The target is a bacterial rhodanese domain protein, or possibly one domain of it.

Target sequence: MQPITKHQLKKMNEVEHEDFVLINVLPQDDFNKKHIRTSINIPYTKDNFAQLVELVAGSKERKIVVYCASFECNASPQAAEKLDEAGFKQVYDYEGGTKDWFEG

Starting minibinder, 75 residues: GEEEEVTEENMSPEQRRFLRRALREFIRRARELMPGISREQAIDSARAFAADKARRAGRRPASRRVAERMFNELQ

The target's site centers on a helix bearing hydrophobic Leu52, Leu55 and Val56 beside acidic Glu54. Surrounding loops contribute Ile40 and polar residues including Asp19, Lys46, Asn48 and Arg62. The binder meets this surface mainly with its first two helices.

All structures and binding effects here are computed, and none has been tested experimentally. Each mutant is made from, and compared with, the working design, meaning the best so far.

## Mutant 1

Q: Does changing binder alanine 30 to asparagine weaken the interaction with the target?

A: Yes, the predicted interaction weakens greatly. Ala30, in the first helix, rests against target Leu55, whereas the mutant cannot be placed reliably. A larger, polar side chain probably fits this hydrophobic contact poorly.

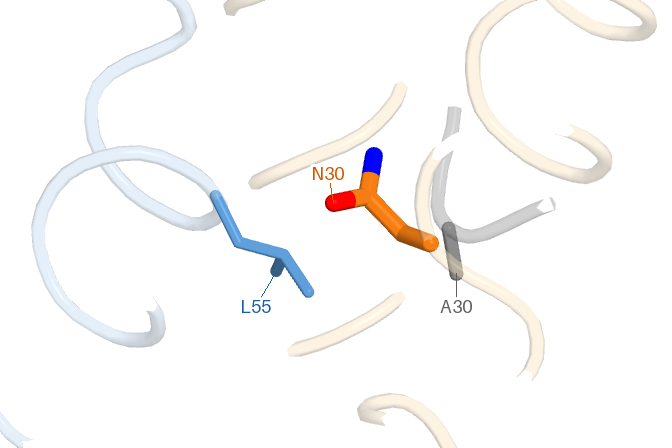
Alanine 30 to asparagine beside target Leu55, with the old side chain gray, the new one orange and target residues blue. These views use one predicted model apiece and draw its polar contacts as dashes; the text goes by what most predictions agree on, which may be fewer bonds.

## Mutant 2

Q: Rate alanine 30 to glutamate: helps, hurts, or neutral?

A: Hurts, by prediction. Again no dependable binding arrangement emerges, suggesting that the space against target Leu55 suits something small and nonpolar. Ala30 stays.

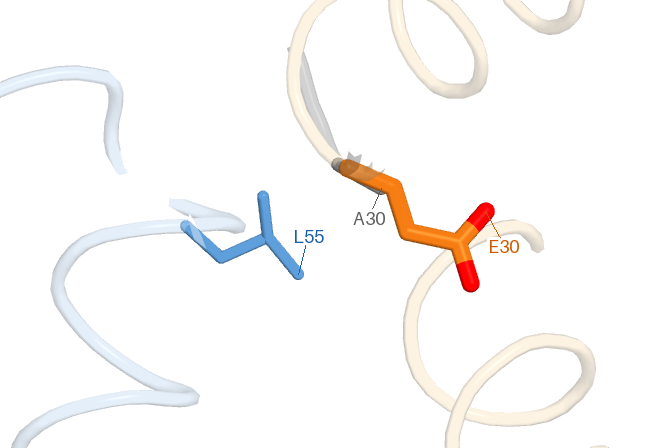
Alanine 30 to glutamate beside target Leu55.

## Mutant 3

Q: Is binding impaired by arginine 47 to tyrosine?

A: Not at all; predicted binding is enhanced, and Tyr47 joins the working design. Neither residue at this second-helix position touches the target consistently. Elsewhere, binder Leu33 gains contact with target Glu54, while binder Arg55 loses both a backbone hydrogen bond to target Phe20 and its proximity to target Arg62. Reduced charge repulsion may help indirectly.

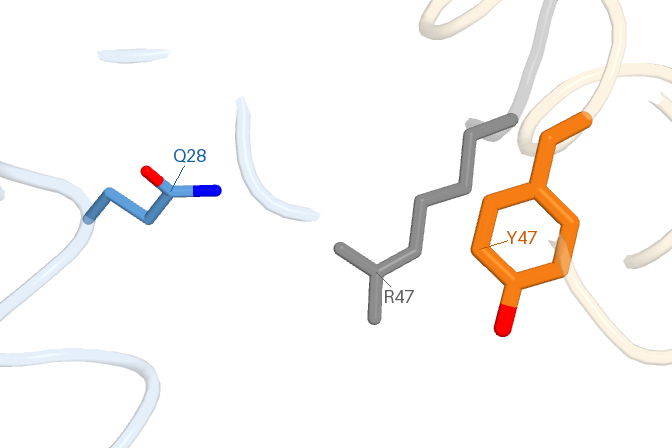
Arginine 47 to tyrosine, with target Gln28.

## Mutant 4

Q: Do proline 13 to glutamate, alanine 48 to tyrosine and phenylalanine 49 to tyrosine together weaken the interaction?

A: No, the modeled interaction tightens greatly, and all three are kept. First-helix position 13 has no lasting target contact before or after. In the second helix, Tyr48 retains alanine's contacts with target Ile40 and Val56, and Tyr49 retains phenylalanine's with Val56. Binder Arg29 now touches target Leu55 and hydrogen-bonds to its backbone, and binder Gln41 reaches target Leu52. A ring at 48 may cover the hydrophobic patch more fully, but no single mutation can be credited.

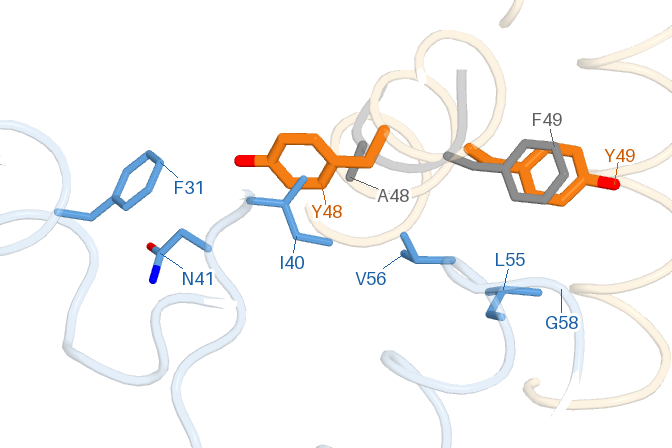
Alanine 48 and phenylalanine 49 to tyrosines, with target residues including Ile40, Asn41 and Val56.

## Mutant 5

Q: Rate aspartate 52 to glutamate: helps, hurts, or neutral?

A: Hurts badly in the prediction. Second-helix Asp52 forms a salt bridge with target Arg62; with glutamate, the binder's placement becomes uncertain. Since the charge is unchanged, side-chain length probably matters. Asp52 stays.

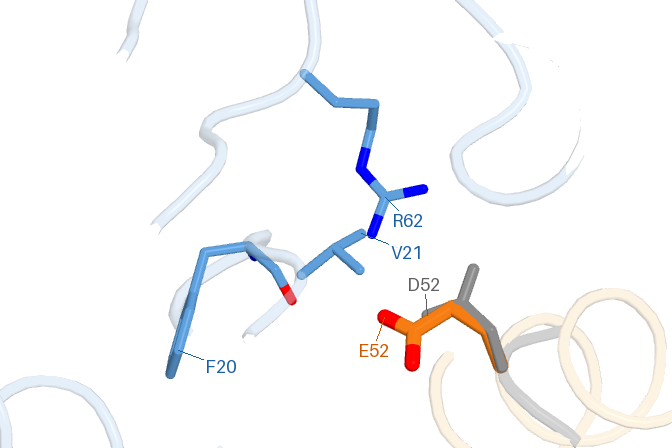
Aspartate 52 to glutamate, overlaid on the working design's pose, with target Phe20, Val21 and Arg62.

## Mutant 6

Q: Is binding impaired by phenylalanine 26 to leucine, leucine 33 to proline and aspartate 52 to methionine?

A: Yes, predicted binding is severely impaired. Binder Phe26 and Leu33 normally lie against target Leu55, and Asp52 pairs with target Arg62, but this mutant yields no trustworthy complex. Proline may distort the first helix, and methionine cannot form a salt bridge. The effects cannot be separated, and all three mutations are dropped.

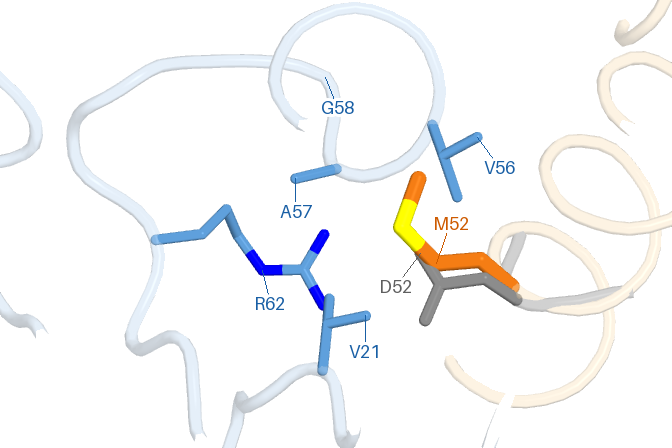
Aspartate 52 to methionine, overlaid on the working design's pose, with target residues including Val56 and Arg62.

## Mutant 7

Q: Does glutamate 2 to arginine weaken the interaction?

A: No, the computed interaction is essentially unaffected. Glu2, in the binder's opening loop, forms a salt bridge with target Arg37, while arginine finds no regular partner. That bridge appears dispensable, but without a gain, Glu2 stays.

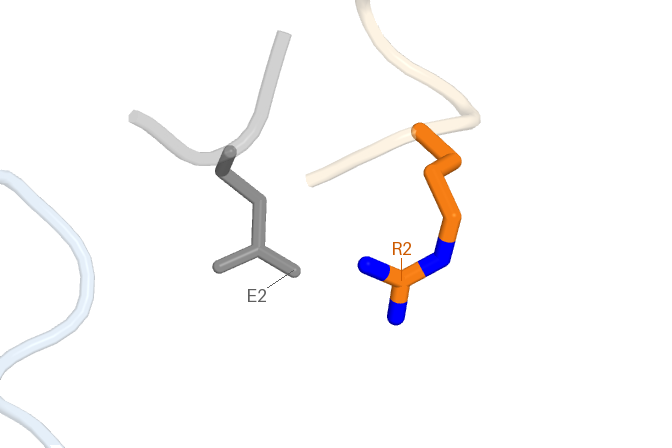
Glutamate 2 to arginine, with the earlier binder overlaid on the new pose and no target residue close enough to draw.

## Mutant 8

Q: Rate glutamate 2 to glycine: helps, hurts, or neutral?

A: Neutral, as modeled, and it is not adopted. Glycine also gives up the bridge to target Arg37. A charge pair on a presumably mobile chain end may contribute little.

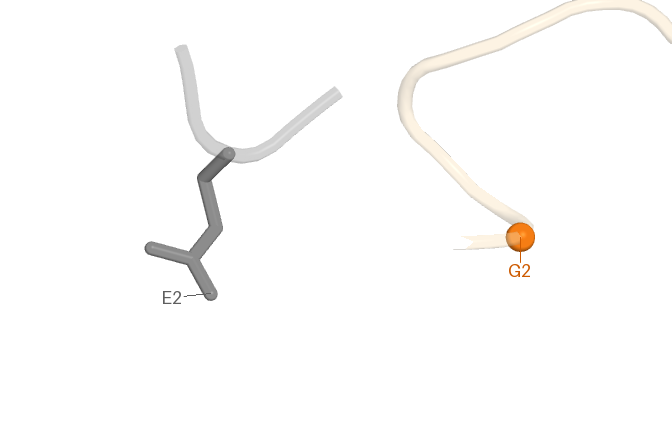
Glutamate 2 to glycine, with the earlier binder overlaid on the new pose and no target residue in range.

## Mutant 9

Q: Is binding impaired by leucine 33 to aspartate?

A: Yes, expected binding is greatly impaired. First-helix Leu33 sits against target Glu54 and Leu55, whereas the mutant has no reliable docking position. A short acid probably repels Glu54 and covers Leu55 poorly. Leu33 stays.

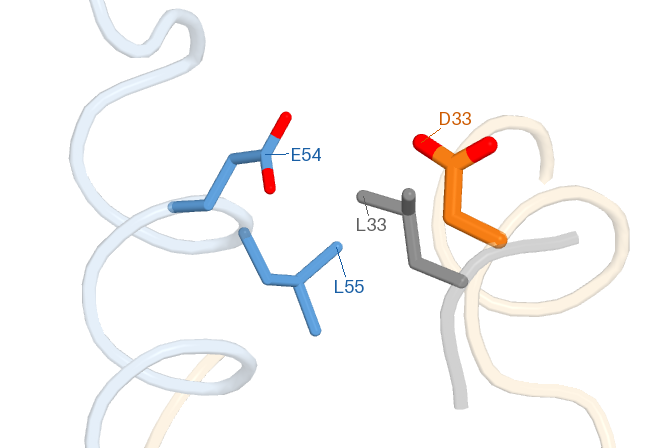
Leucine 33 to aspartate beside target Glu54 and Leu55.

## Mutant 10

Q: Does glutamine 41 to aspartate weaken the interaction?

A: No, the predicted interaction tightens, and Asp41 is carried forward. This second-helix position trades a hydrogen bond with target Asn48 for a salt bridge with target Lys46. It still touches target Leu52, which binder Ile37 now reaches too. The complementary charge and added packing plausibly explain the gain.

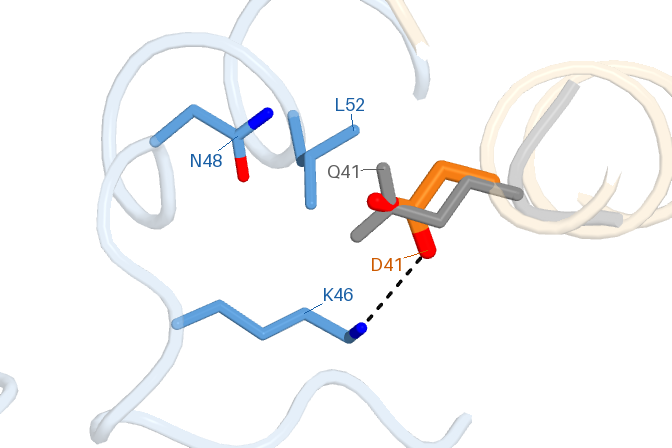
Glutamine 41 to aspartate, with target Lys46, Asn48 and Leu52.

## Mutant 11

Q: Rate arginine 29 to serine, tyrosine 48 to valine and arginine 56 to aspartate together: helps, hurts, or neutral?

A: Hurts greatly, by prediction, so none is kept. In the working design, Arg29 hydrogen-bonds to the target backbone at Glu54, Leu55 and Gly58; serine only grazes Leu55. Val48 still meets target Ile40 and Val56 but lacks tyrosine's hydrogen bond to the Asn41 backbone. Position 56 switches its salt bridge from target Asp19 to Arg62. The lost hydrogen bonds are a plausible cause, though no mutation is isolated.

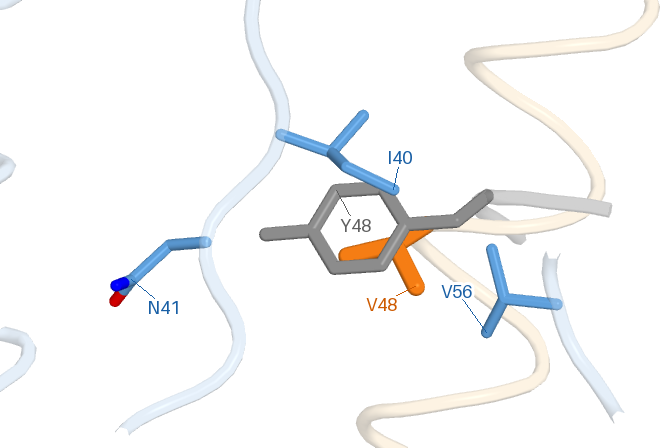
Tyrosine 48 to valine, with target Ile40, Asn41 and Val56.

## Mutant 12

Q: Is binding impaired by glutamate 3 to aspartate?

A: No, modeled binding is preserved. Glu3, in the opening loop, only brushes target Arg37, and the shorter aspartate makes no persistent contact. There seems little to lose here, and Glu3 stays.

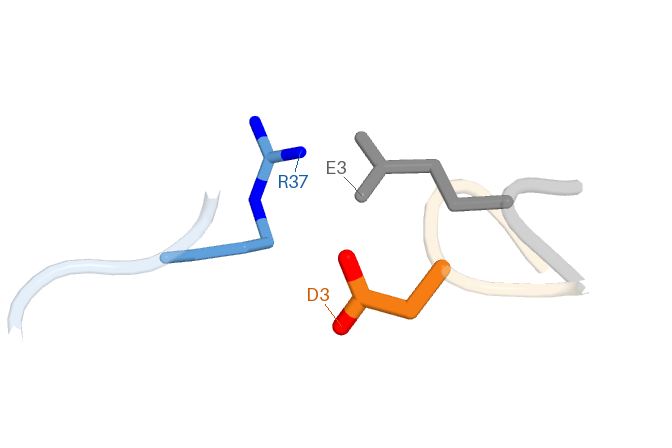
Glutamate 3 to aspartate, with target Arg37.

## Mutant 13

Q: Does glutamine 15 to serine weaken the interaction?

A: No, the predicted interaction is about the same, probably because neither residue at this first-helix position consistently engages the target. The working design is unchanged.

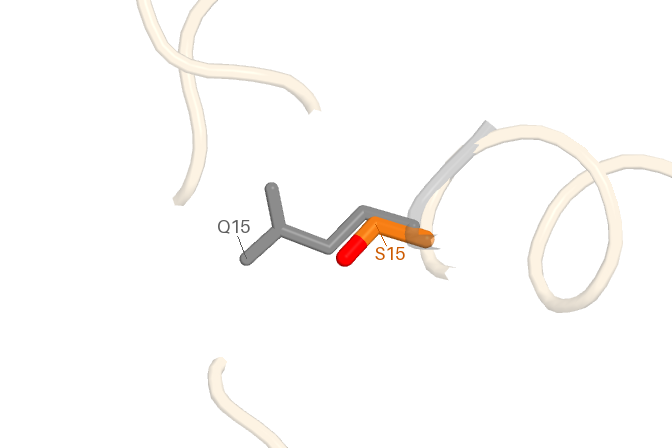
Glutamine 15 to serine, with no target residue near enough to draw.

## Mutant 14

Q: Rate phenylalanine 26 to lysine: helps, hurts, or neutral?

A: Hurts severely in the model. Lysine keeps this first-helix position's contact with target Leu55 and adds a hydrogen bond to its backbone, while binder Ser45 also reaches Leu55. However, binder Arg29 loses its hydrogen bonds to the target backbone. The aromatic ring may both suit Leu55 better and help position Arg29. Phe26 stays.

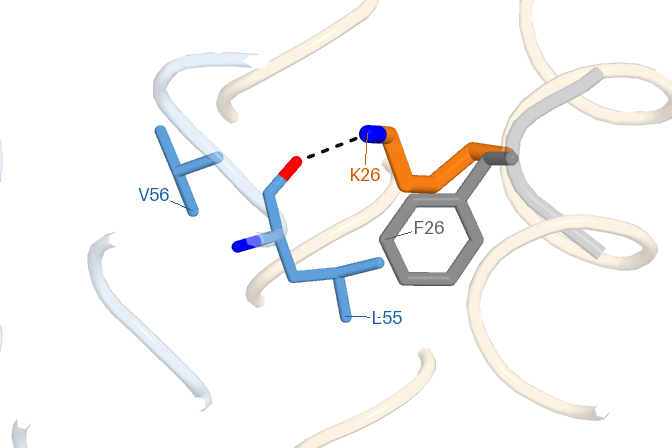
Phenylalanine 26 to lysine, with target Leu55 and Val56.

## Mutant 15

Q: Is binding impaired by tyrosine 48 to threonine?

A: Yes, computed binding is sharply impaired. Threonine still touches target Ile40 and Val56 but loses the hydrogen bond to the Asn41 backbone, and binder Ile37 leaves target Leu52. Tyrosine's reach and broad ring both seem valuable, and it stays.

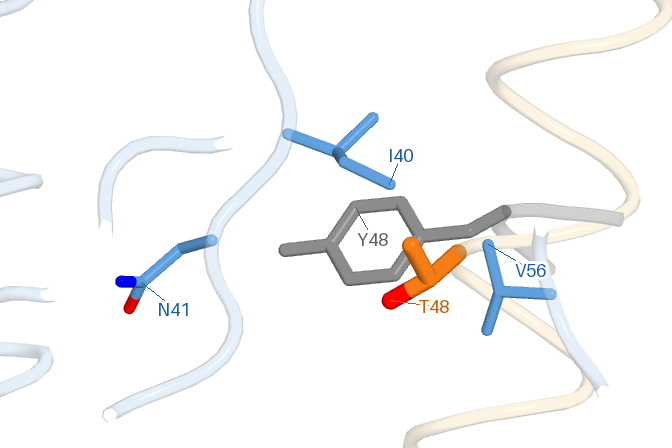
Tyrosine 48 to threonine, with target Ile40, Asn41 and Val56.

## Mutant 16

Q: Do aspartate 41 to tyrosine, tyrosine 48 to histidine and aspartate 52 to glutamate weaken the interaction?

A: Yes, the predicted interaction is much weaker, and none is kept. The binder sits differently. Position 41 leaves target Lys46 and Leu52 for Ser39, Ile40, Val56 and the Thr38 backbone. Binder His48 hydrogen-bonds to target Asp19 and Arg62, while Glu52 lies against target Gly58 and Ser59 instead of pairing with Arg62. Glu52 is damaging alone, so it probably contributes here.

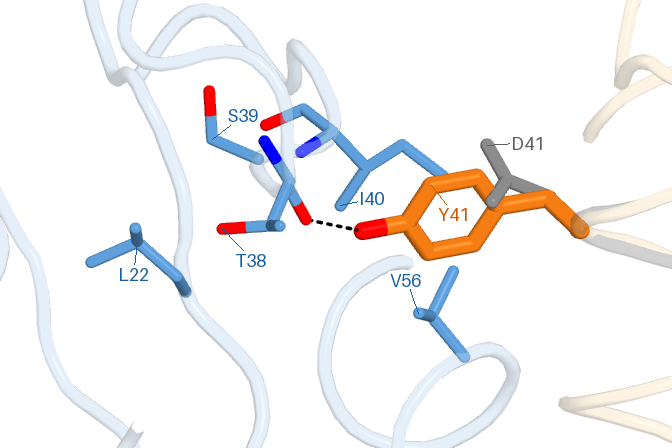
Aspartate 41 to tyrosine, with the earlier binder overlaid on the new pose, near target Thr38, Ser39, Ile40 and Val56.

## Mutant 17

Q: Rate arginine 29 to histidine, methionine 34 to lysine and arginine 56 to tryptophan together: helps, hurts, or neutral?

A: Hurts greatly, as modeled, and all are dropped. Of arginine's backbone hydrogen bonds, His29 keeps only that to target Glu54. Binder loop residue Met34 lies across target Asn48, Gln51, Leu52 and Leu55, whereas lysine holds none of them. Trp56 replaces the salt bridge to target Asp19 with packing along His17 to Phe20. Binder Ala30 also loses its contact, and Tyr48 its hydrogen bond. New packing elsewhere apparently cannot compensate, though no single mutation can be blamed.

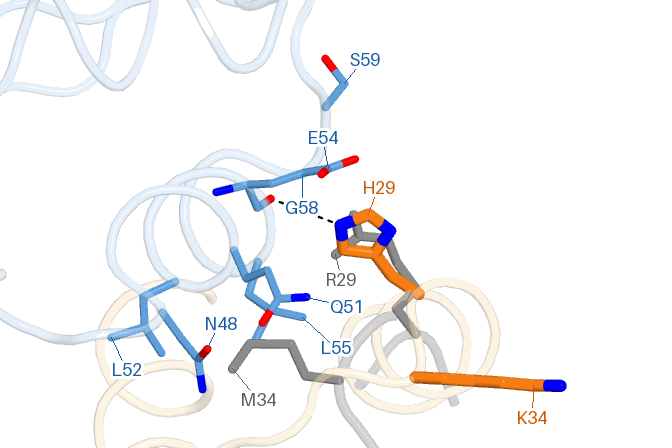
Arginine 29 to histidine and methionine 34 to lysine, with target residues including Leu52, Glu54, Leu55 and Gly58.

## Mutant 18

Q: Is binding impaired by aspartate 41 to leucine?

A: Yes, predicted binding is impaired. Leucine touches target Lys46 and Leu52 but cannot form the salt bridge, and binder Ile37 loses contact with Leu52. This suggests that the charge is useful, and Asp41 stays.

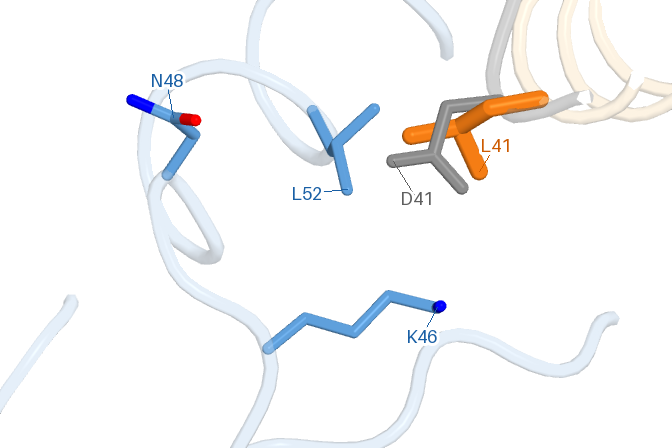
Aspartate 41 to leucine, with target Lys46, Asn48 and Leu52.

## Mutant 19

Q: Does leucine 33 to arginine weaken the interaction?

A: No, the modeled interaction is essentially unaffected. Arginine keeps the contact with target Leu55 and forms a salt bridge with Glu54, while binder Arg29 loses its hydrogen bond to that glutamate's backbone. Gain and loss may cancel, and Leu33 stays.

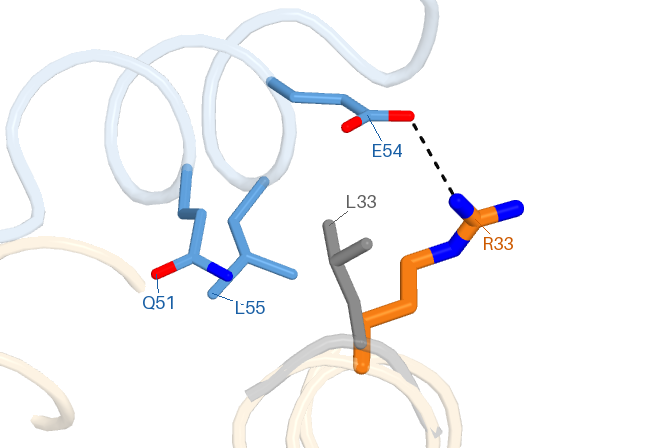
Leucine 33 to arginine, with target Gln51, Glu54 and Leu55.

## What the target favors

The best design overall is mutant 10, predicted to bind far better than the start. It carries Glu13, Asp41, Tyr47, Tyr48 and Tyr49.

Final sequence: GEEEEVTEENMSEEQRRFLRRALREFIRRARELMPGISREDAIDSAYYYAADKARRAGRRPASRRVAERMFNELQ

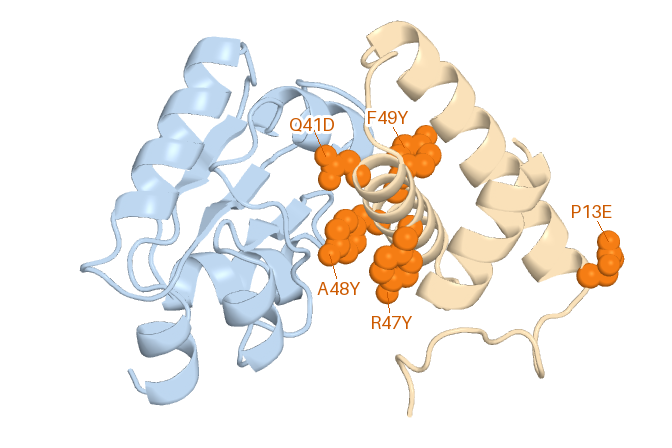
The final complex, with the target pale blue, the binder pale orange and side chains that differ from the start as orange spheres.

The predictions favor surrounding target Leu55 with an aromatic Phe26, a small Ala30 and either leucine or arginine at binder position 33. Binder Arg29 adds hydrogen bonds to the target backbone, Met34 adds hydrophobic cover and Arg56 pairs with target Asp19, although these three are only mutated in combinations.

On the binder's second helix, the predictions favor short acids at 41 and 52, facing target Lys46 and Arg62, and a Tyr48 that covers target Ile40 and Val56 while reaching the Asn41 backbone. Binder Tyr49 also meets Val56, and Tyr47 seems to help indirectly. Binder positions 2, 3 and 15 tolerate the changes tried.

The models argue against larger polar residues at binder position 30, lysine at 26, aspartate at 33, leucine at 41, a small side chain at 48, and even the modest lengthening of Asp52 to glutamate.